User: How can a small helical binder cover exposed hydrophobic side chains on a β-sheet while also satisfying the charged groups around them? The target here is the gamma subunit of glutaconyl-CoA decarboxylase from Chloroflexota, possibly just one domain of it.

Target: MKYIATLNDKTFTIEINREDRILCDGVERAVDFRLIDQQHVYSLLLDNASYEALVQEREGEYWVFVRGYLFAVRVEDERERRLREASGERHGPSGEVAIKAPMPGLIVAVLVQEGQPVRKGEKLVLLESMKMQNEIRAPRDGTVKAVRVKPGQSAEQNQVLVVLS

Starting minibinder: GPSSPSPAEFSPRQRRIARKVKEALRRGLSMRDYLREEGIDPDEPDARAVLKYYYKVLRTAFAVAPQ

Predicted complex (target, then binder):
Amino acid sequence: MKYIATLNDKTFTIEINREDRILCDGVERAVDFRLIDQQHVYSLLLDNASYEALVQEREGEYWVFVRGYLFAVRVEDERERRLREASGERHGPSGEVAIKAPMPGLIVAVLVQEGQPVRKGEKLVLLESMKMQNEIRAPRDGTVKAVRVKPGQSAEQNQVLVVLS
Amino acid sequence: GPSSPSPAEFSPRQRRIARKVKEALRRGLSMRDYLREEGIDPDEPDARAVLKYYYKVLRTAFAVAPQ
Repeated sequence: MKYIATLNDKTFTIEINREDRILCDGVERAVDFRLIDQQHVYSLLLDNASYEALVQEREGEYWVFVRGYLFAVRVEDERERRLREASGERHGPSGEVAIKAPMPGLIVAVLVQEGQPVRKGEKLVLLESMKMQNEIRAPRDGTVKAVRVKPGQSAEQNQVLVVLS
Repeated sequence: GPSSPSPAEFSPRQRRIARKVKEALRRGLSMRDYLREEGIDPDEPDARAVLKYYYKVLRTAFAVAPQ
């Protein structure tokens, strides 16, 4: 069955066959995929590179934290996509994106301010969790519409930190 | 609204199946083949729900890897 993954306004057609092989846009990719803790952290080996990813699902989106970047990925088959669209869940052309905390932690620094243009990959917020500082980065180019946190503030998982437009 | 169950929403049977799927993942084995070896039909409704979740996890991890 074909699934459509949406990441940073880019879409991929991803299939996993009965032998657990991945095809991306019709091309087979060699992947070694393992669970490395008891809960949420996975190892992915792809093209001789190793990634450790924290993956959590929220309301049809998958939040993936890997190499210091937080990604929101929508993965749905065509039936699920049609049902979502039929239910009136339409997105206008606004292009706003809320940048959310991937885990609970302390806001160490806020590196942007309202009105500031940012490029994809630019650091927005430093979040300290599990004795590590995590750089929360812009998932795309945009302008900072709102900053919802201050240095020294505790953030909960999924709390909005910054809004880009 | 949620379109797929997450582990927090699994039934007791689905949680038992998920433990076996996670064991397969820890060992790098096919999730479907491991369930069959453990006497669980991977196409039964509870197994399909669990596998659907872990296959979506795999897809998300793959989608964010450098292309």

Expert: The starting design lays helix 3 across the target's strands, while helix 1 rests on target F33 and L35. Polar binder residues reach target D20, Q38 and E80. Every structure and binding effect here is computed, not measured. Each step is compared with the reference, the best design up to that point.

User: What happens with S3P and K22E?

Expert: The pair ranks lower and is dropped. In the reference, binder S3 only grazes target G60, and K22 lies against target L35. The variant has no reliable pose, so the contacts cannot say which substitution is responsible.

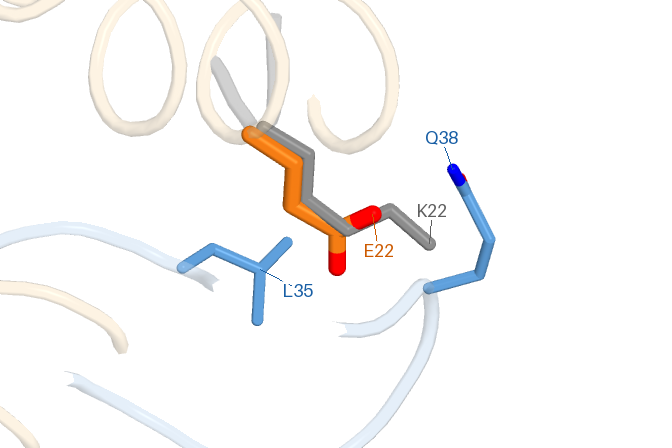
K22E near target L35 and Q38, overlaid on the earlier pose, with the old side chain gray, the new one orange and target residues blue. Dashes in these pictures mark polar contacts in a single prediction; only those that persist from model to model count as bonds in the text.

User: And K22E with T60A?

Expert: This ranks higher and becomes the reference. Glutamate still rests on target L35, as lysine did. On helix 3, A60 keeps threonine's contacts with target Y62 and V73 but gives up V75, and binder S4 gains a hydrogen bond to target E80. Removing a hydroxyl from a nonpolar patch may help, though neither substitution is tested alone.

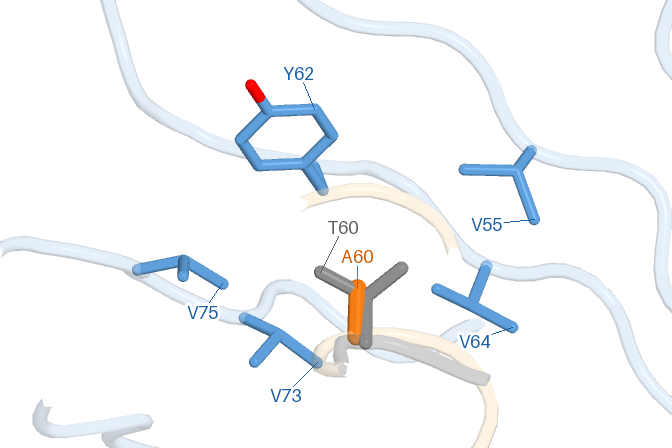
T60A among target V55, Y62, V64, V73 and V75.

User: What does Y54I do?

Expert: It is predicted to weaken binding and is set aside. The tyrosine brushes target F33 and Y42, the isoleucine only Y42. Despite some new contacts nearby, binder L25 loses target F33 and L58 loses target I16, so the ring may help position its neighbours.

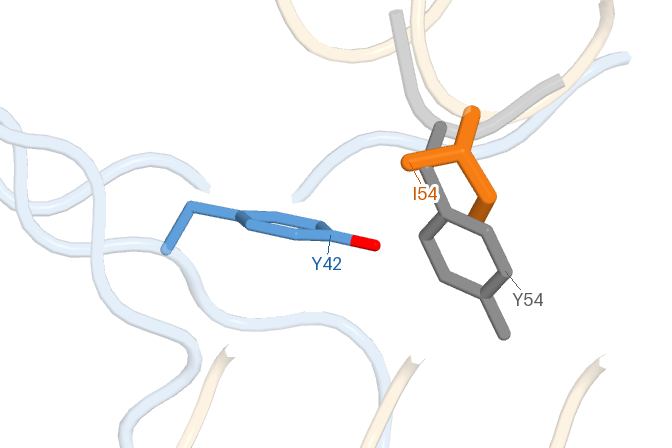
Y54I beside target Y42.

User: How do S30N and L58R fare?

Expert: They rank far lower, with no dependable pose, and are discarded. Loop residue S30 is only lightly in touch with target D20, but L58 nestles against target I16, I22 and F33. Burying arginine's charge there is the likelier problem.

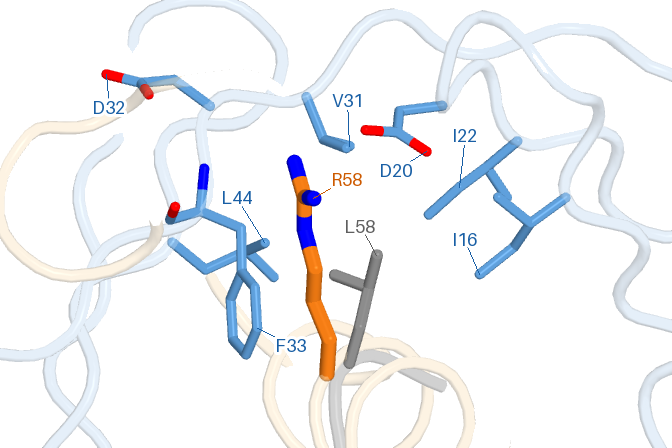
L58R overlaid on the earlier pose, near target I16, I22 and F33.

User: What about G1L and V64Y?

Expert: Predicted binding is much weaker, so the reference stays. Binder G1 has no lasting contact, whereas binder V64 fits against the target's L7, V64 and F71. Tyrosine may be too bulky for that space, but the variant gives no trustworthy pose to check.

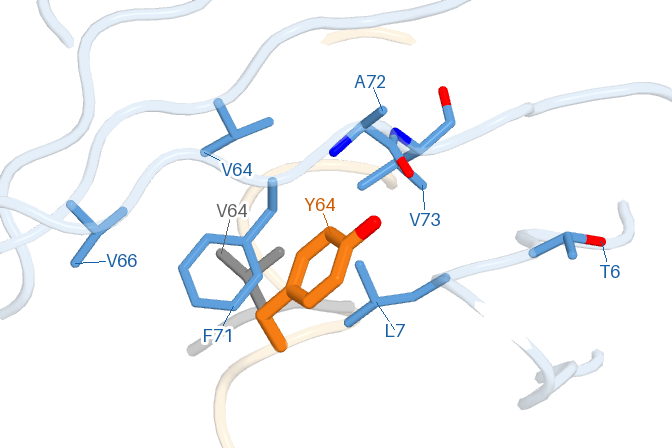
V64Y overlaid on the earlier pose, near the target's L7, V64 and F71.

User: What comes of L25Q?

Expert: It ranks lower and is not kept. Glutamine preserves the backbone hydrogen bond to target L35 but loses leucine's packing against target F33 and L35. A polar amide probably covers these greasy side chains poorly.

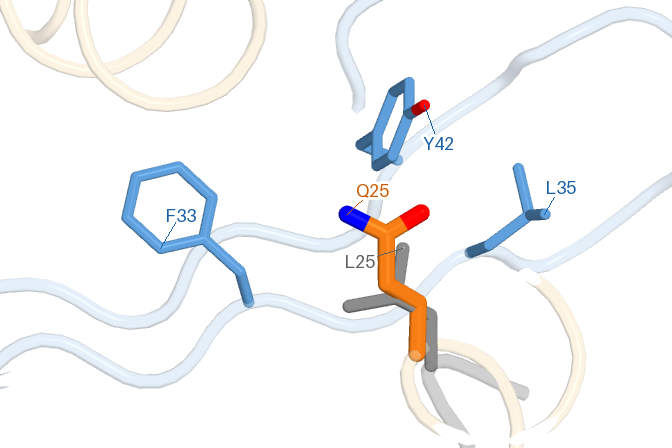
L25Q beside target F33, L35 and Y42.

User: And G28Y with Y54V?

Expert: These rank far lower and are dropped, with the pose left uncertain. Loop residue G28 just skims target R34, and Y54 skims target F33 and Y42. Valine removes the ring, as isoleucine did, but replacing a flexible loop glycine could also be costly.

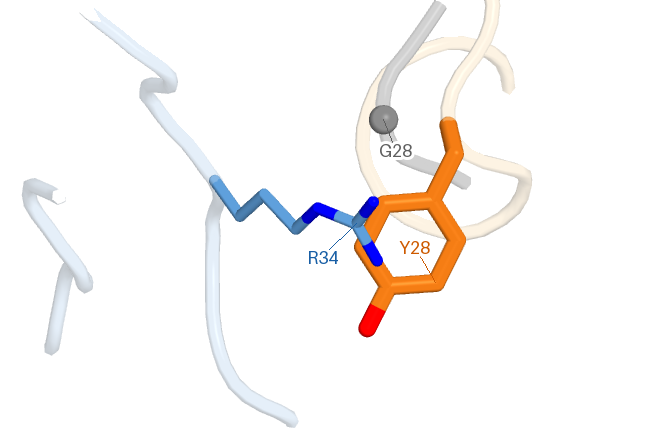
G28Y overlaid on the earlier pose, near target R34.

User: How about E22D and G28P?

Expert: Together they are predicted to weaken binding and are left behind. Aspartate still lies on target L35, and proline grazes target R34 as glycine did. Binder S4 loses its hydrogen bond to target E80 while M31 gains one to target D20, so the contacts offer no clear explanation.

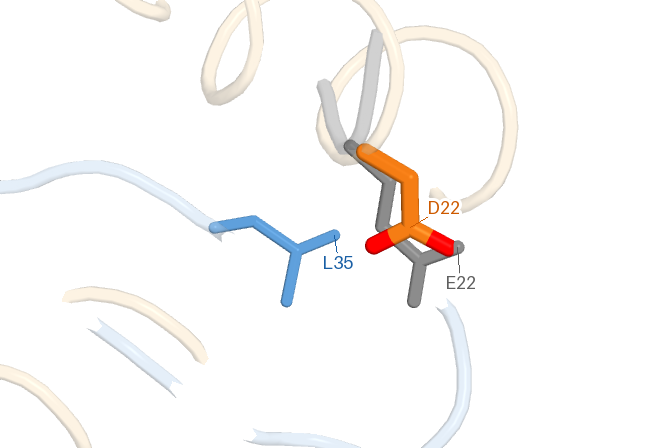
E22D beside target L35.

User: What is the effect of A61K?

Expert: It ranks far lower and is rejected. Alanine only just reaches target L44, and with lysine no convincing pose emerges. A residue with little contact can still face the sheet, leaving little room for a long, charged side chain.

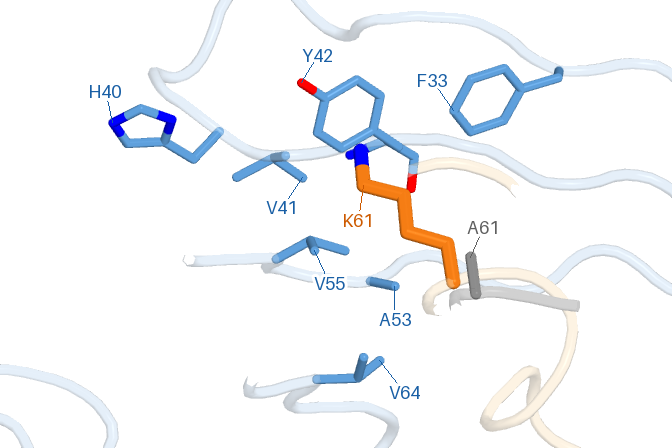
A61K overlaid on the earlier pose, near target F33, Y42, V55 and V64.

User: What do Y55N and A63F do?

Expert: They rank lower, leaving the reference in place. Phenylalanine extends alanine's contact with target F12 to A5, L7 and V73. Asparagine, however, loses tyrosine's hydrogen bond to target D20 and most of its contact with target I16. Either that loss or crowding by the new ring could outweigh the added packing.

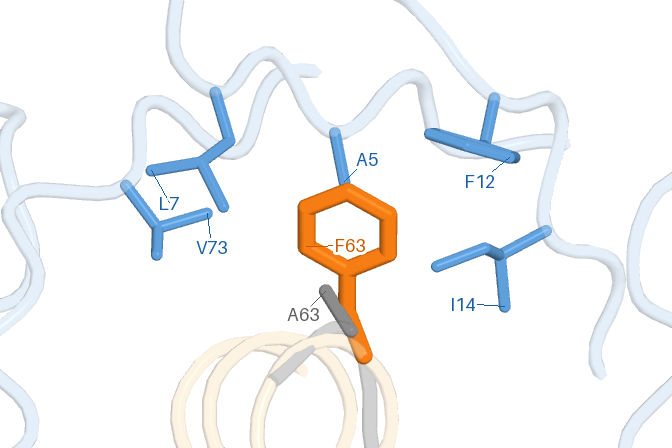
A63F among target A5, L7, F12 and V73.

User: And L58P with A63G?

Expert: The pair is predicted to weaken binding sharply and is discarded, with no reliable pose. Leucine's packing on target I16, I22 and F33 is at stake, as is alanine's on target F12. Proline and glycine also both tend to destabilize helices.

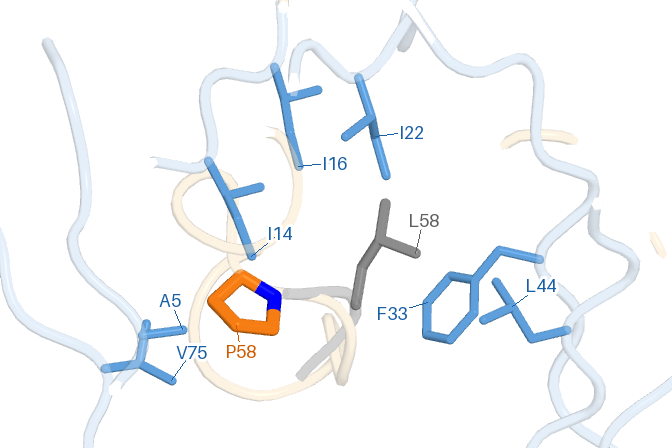
L58P overlaid on the earlier pose, near target I16, I22 and F33.

User: What happens with A61D?

Expert: This ranks far lower and is dropped. The alanine near target L44 gives way to a carboxylate, and the pose becomes uncertain. Since both charges fare badly, the position probably needs to stay small or uncharged.

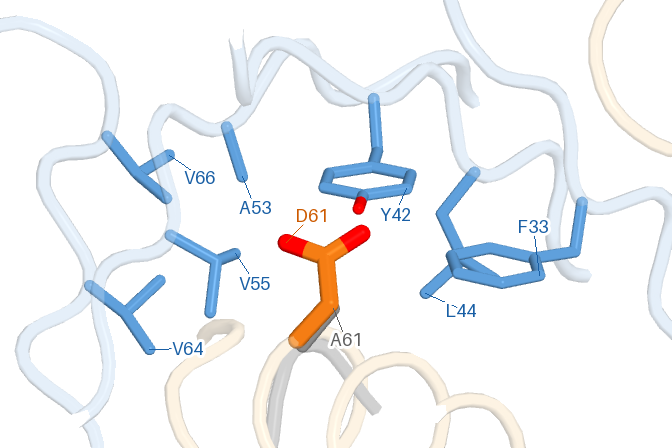
A61D overlaid on the earlier pose, near target Y42, L44 and V55.

User: How do R27K and Y54F fare?

Expert: They rank higher and form the new reference. Lysine gives up arginine's faint contact with target R34, while F54 brushes target F33 and Y42 just as tyrosine did. Binder S6 gains a hydrogen bond to target E57, and S30 and M31 to target E19, though Y55 loses target I16 and D20. The source of the gain is unclear, but position 54 appears to tolerate losing its hydroxyl while keeping its ring.

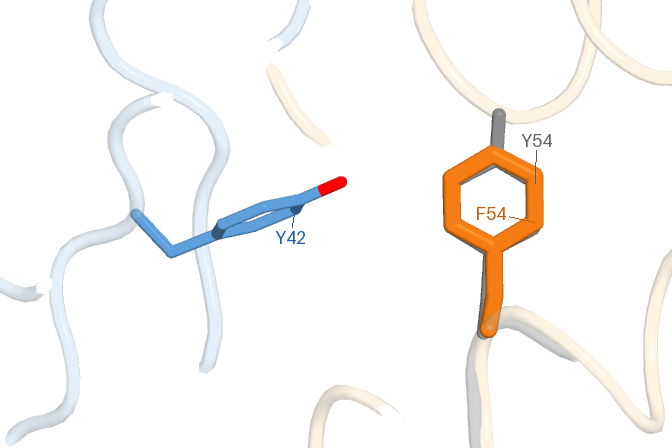
Y54F beside target Y42.

User: What about P66L?

Expert: It is predicted to strengthen binding and is carried forward. Proline hardly reaches target L46, whereas leucine settles against target F12, C24 and L46, plausibly covering an unused hydrophobic patch at the end of helix 3. Elsewhere, the new hydrogen bonds to target E57 and E19 disappear, and binder D43 forms a salt bridge with target R18.

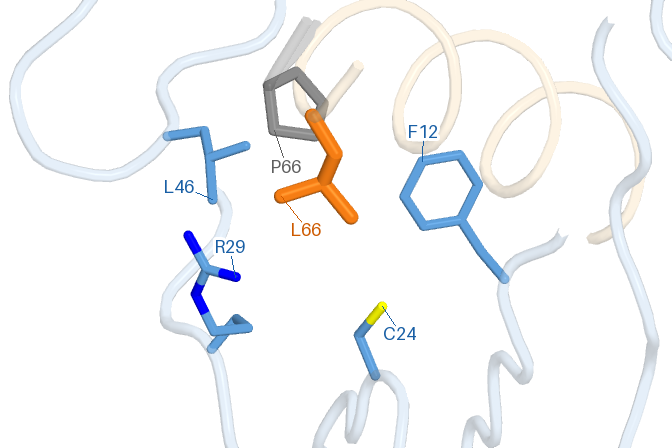
P66L among target F12, C24, R29 and L46.

User: And Y55K with A60S?

Expert: These rank far lower and are not kept. The binder adopts a different pose. K55 pairs with target D32 and lies on F33, replacing tyrosine's contacts with target I16 and D20, while position 60 moves from target Y62 and V73 to I14 and V75. Both substitutions add polarity at largely nonpolar contacts, which may disfavor the earlier arrangement.

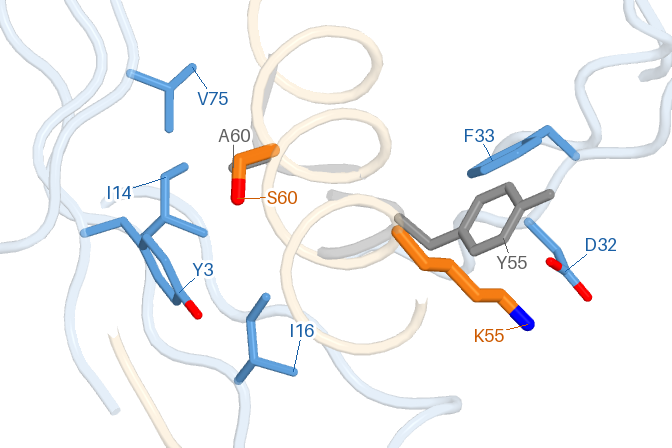
A60S and Y55K near target I14, D32, F33 and V75, with the old binder overlaid on the new pose.

User: What do V57I and L66V do?

Expert: The ranking is about the same, so the reference stands. Isoleucine keeps valine's contacts with target Y42, V55 and Y62. The shorter V66 retains target F12 but loses C24 and L46. Either that loss costs little or other changes offset it.

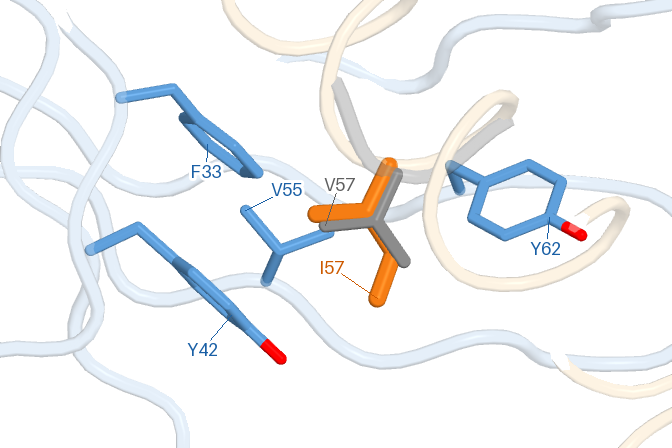
V57I among target F33, Y42, V55 and Y62.

User: How about R26Y and A65G?

Expert: Predicted binding is essentially unchanged, and neither is adopted. Arginine's packing on target L35 becomes a light touch of tyrosine on target R34, L35 and I36. Glycine loosens alanine's contact with target Y51, but binder A61 gains packing on target L44 and a backbone hydrogen bond to Y51, which may compensate.

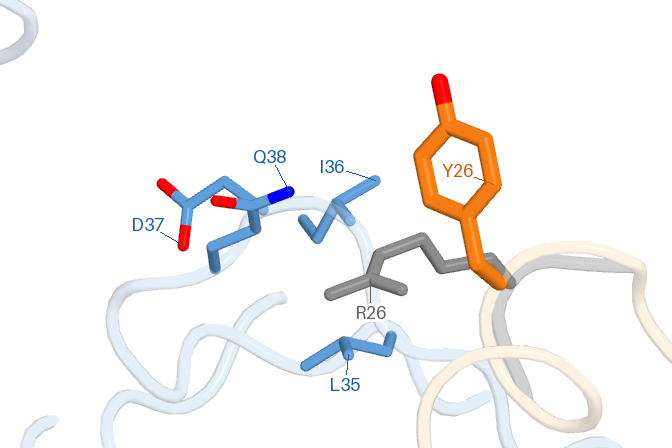
R26Y near target L35, I36 and Q38.

User: What comes of R26Q and S30F?

Expert: They rank far lower and are dropped. The pose changes, taking position 26 from target L35 to Q56 and E57. Serine's hydrogen bond to target D20 is lost, and F30 lies instead on target L35, H40, V41 and Y42. A large ring on this loop may encourage a competing arrangement, though glutamine could contribute too.

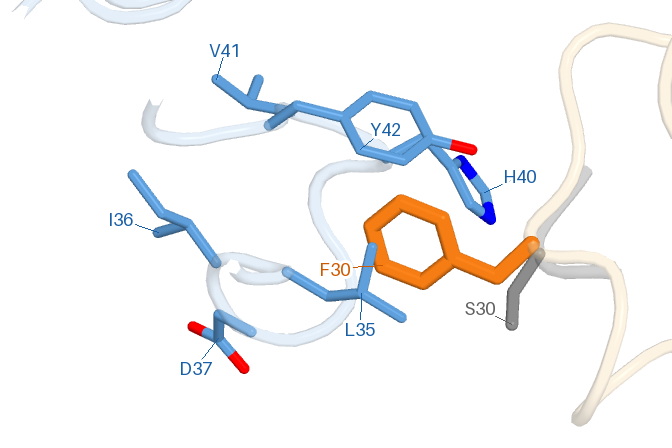
S30F near target L35, H40, V41 and Y42, with the old binder overlaid on the new pose.

User: And F62L?

Expert: It ranks higher and becomes the reference. Leucine keeps phenylalanine's contacts with target I14, I22, V31 and L46, gives up C24 and R29, and reaches L44. Binder V57 also gains target F33, while L58 loses target I22. The smaller, branched side chain may fit this mostly aliphatic pocket better than a flat ring.

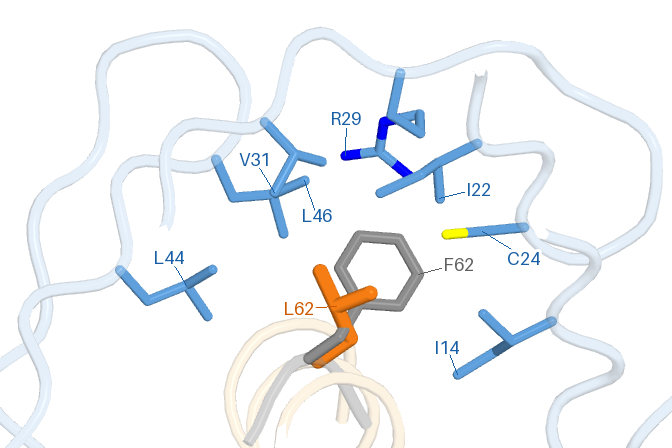
F62L among target I14, I22, V31, L44 and L46.

User: Which design is best overall?

Expert: That one, which carries K22E, R27K, Y54F, T60A, F62L and P66L. It ranks far higher than the start, and its interface is predicted with confidence.

Final minibinder: GPSSPSPAEFSPRQRRIARKVEEALRKGLSMRDYLREEGIDPDEPDARAVLKYFYKVLRAALAVALQ

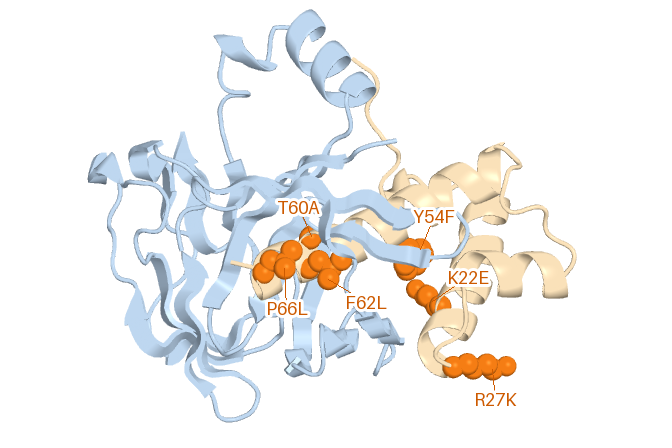
The final complex, with the target pale blue, the binder pale orange and side chains that differ from the start as orange spheres.

User: What does this target want from a binder?

Expert: The predictions favor a well-fitted nonpolar face on helix 3. Binder V57, L58, L62 and V64 cover the sheet, with leucine preferred to phenylalanine at 62. Leucine at 66 extends that face toward target F12, C24 and L46, and L25 on helix 1 covers target F33 and L35. Alanine suits 61 and, on less direct evidence, 60 and 63. Position 54 appears to want an aromatic ring.

Around this core, the favored design has binder S30 and Y55 hydrogen-bonding to target D20, K52 and K56 pairing with target E80, and D43 pairing with target R18. The long side chains of K56 and R59 also lie across the sheet and hydrogen-bond to the target's backbone.

The predictions argue against charge at 61, a polar amide at 25 and isoleucine at 54. Paired substitutions also warn, less conclusively, against charge or proline at 58, bulky rings at 30 or 64, and replacing the tyrosine at 55 with a polar side chain.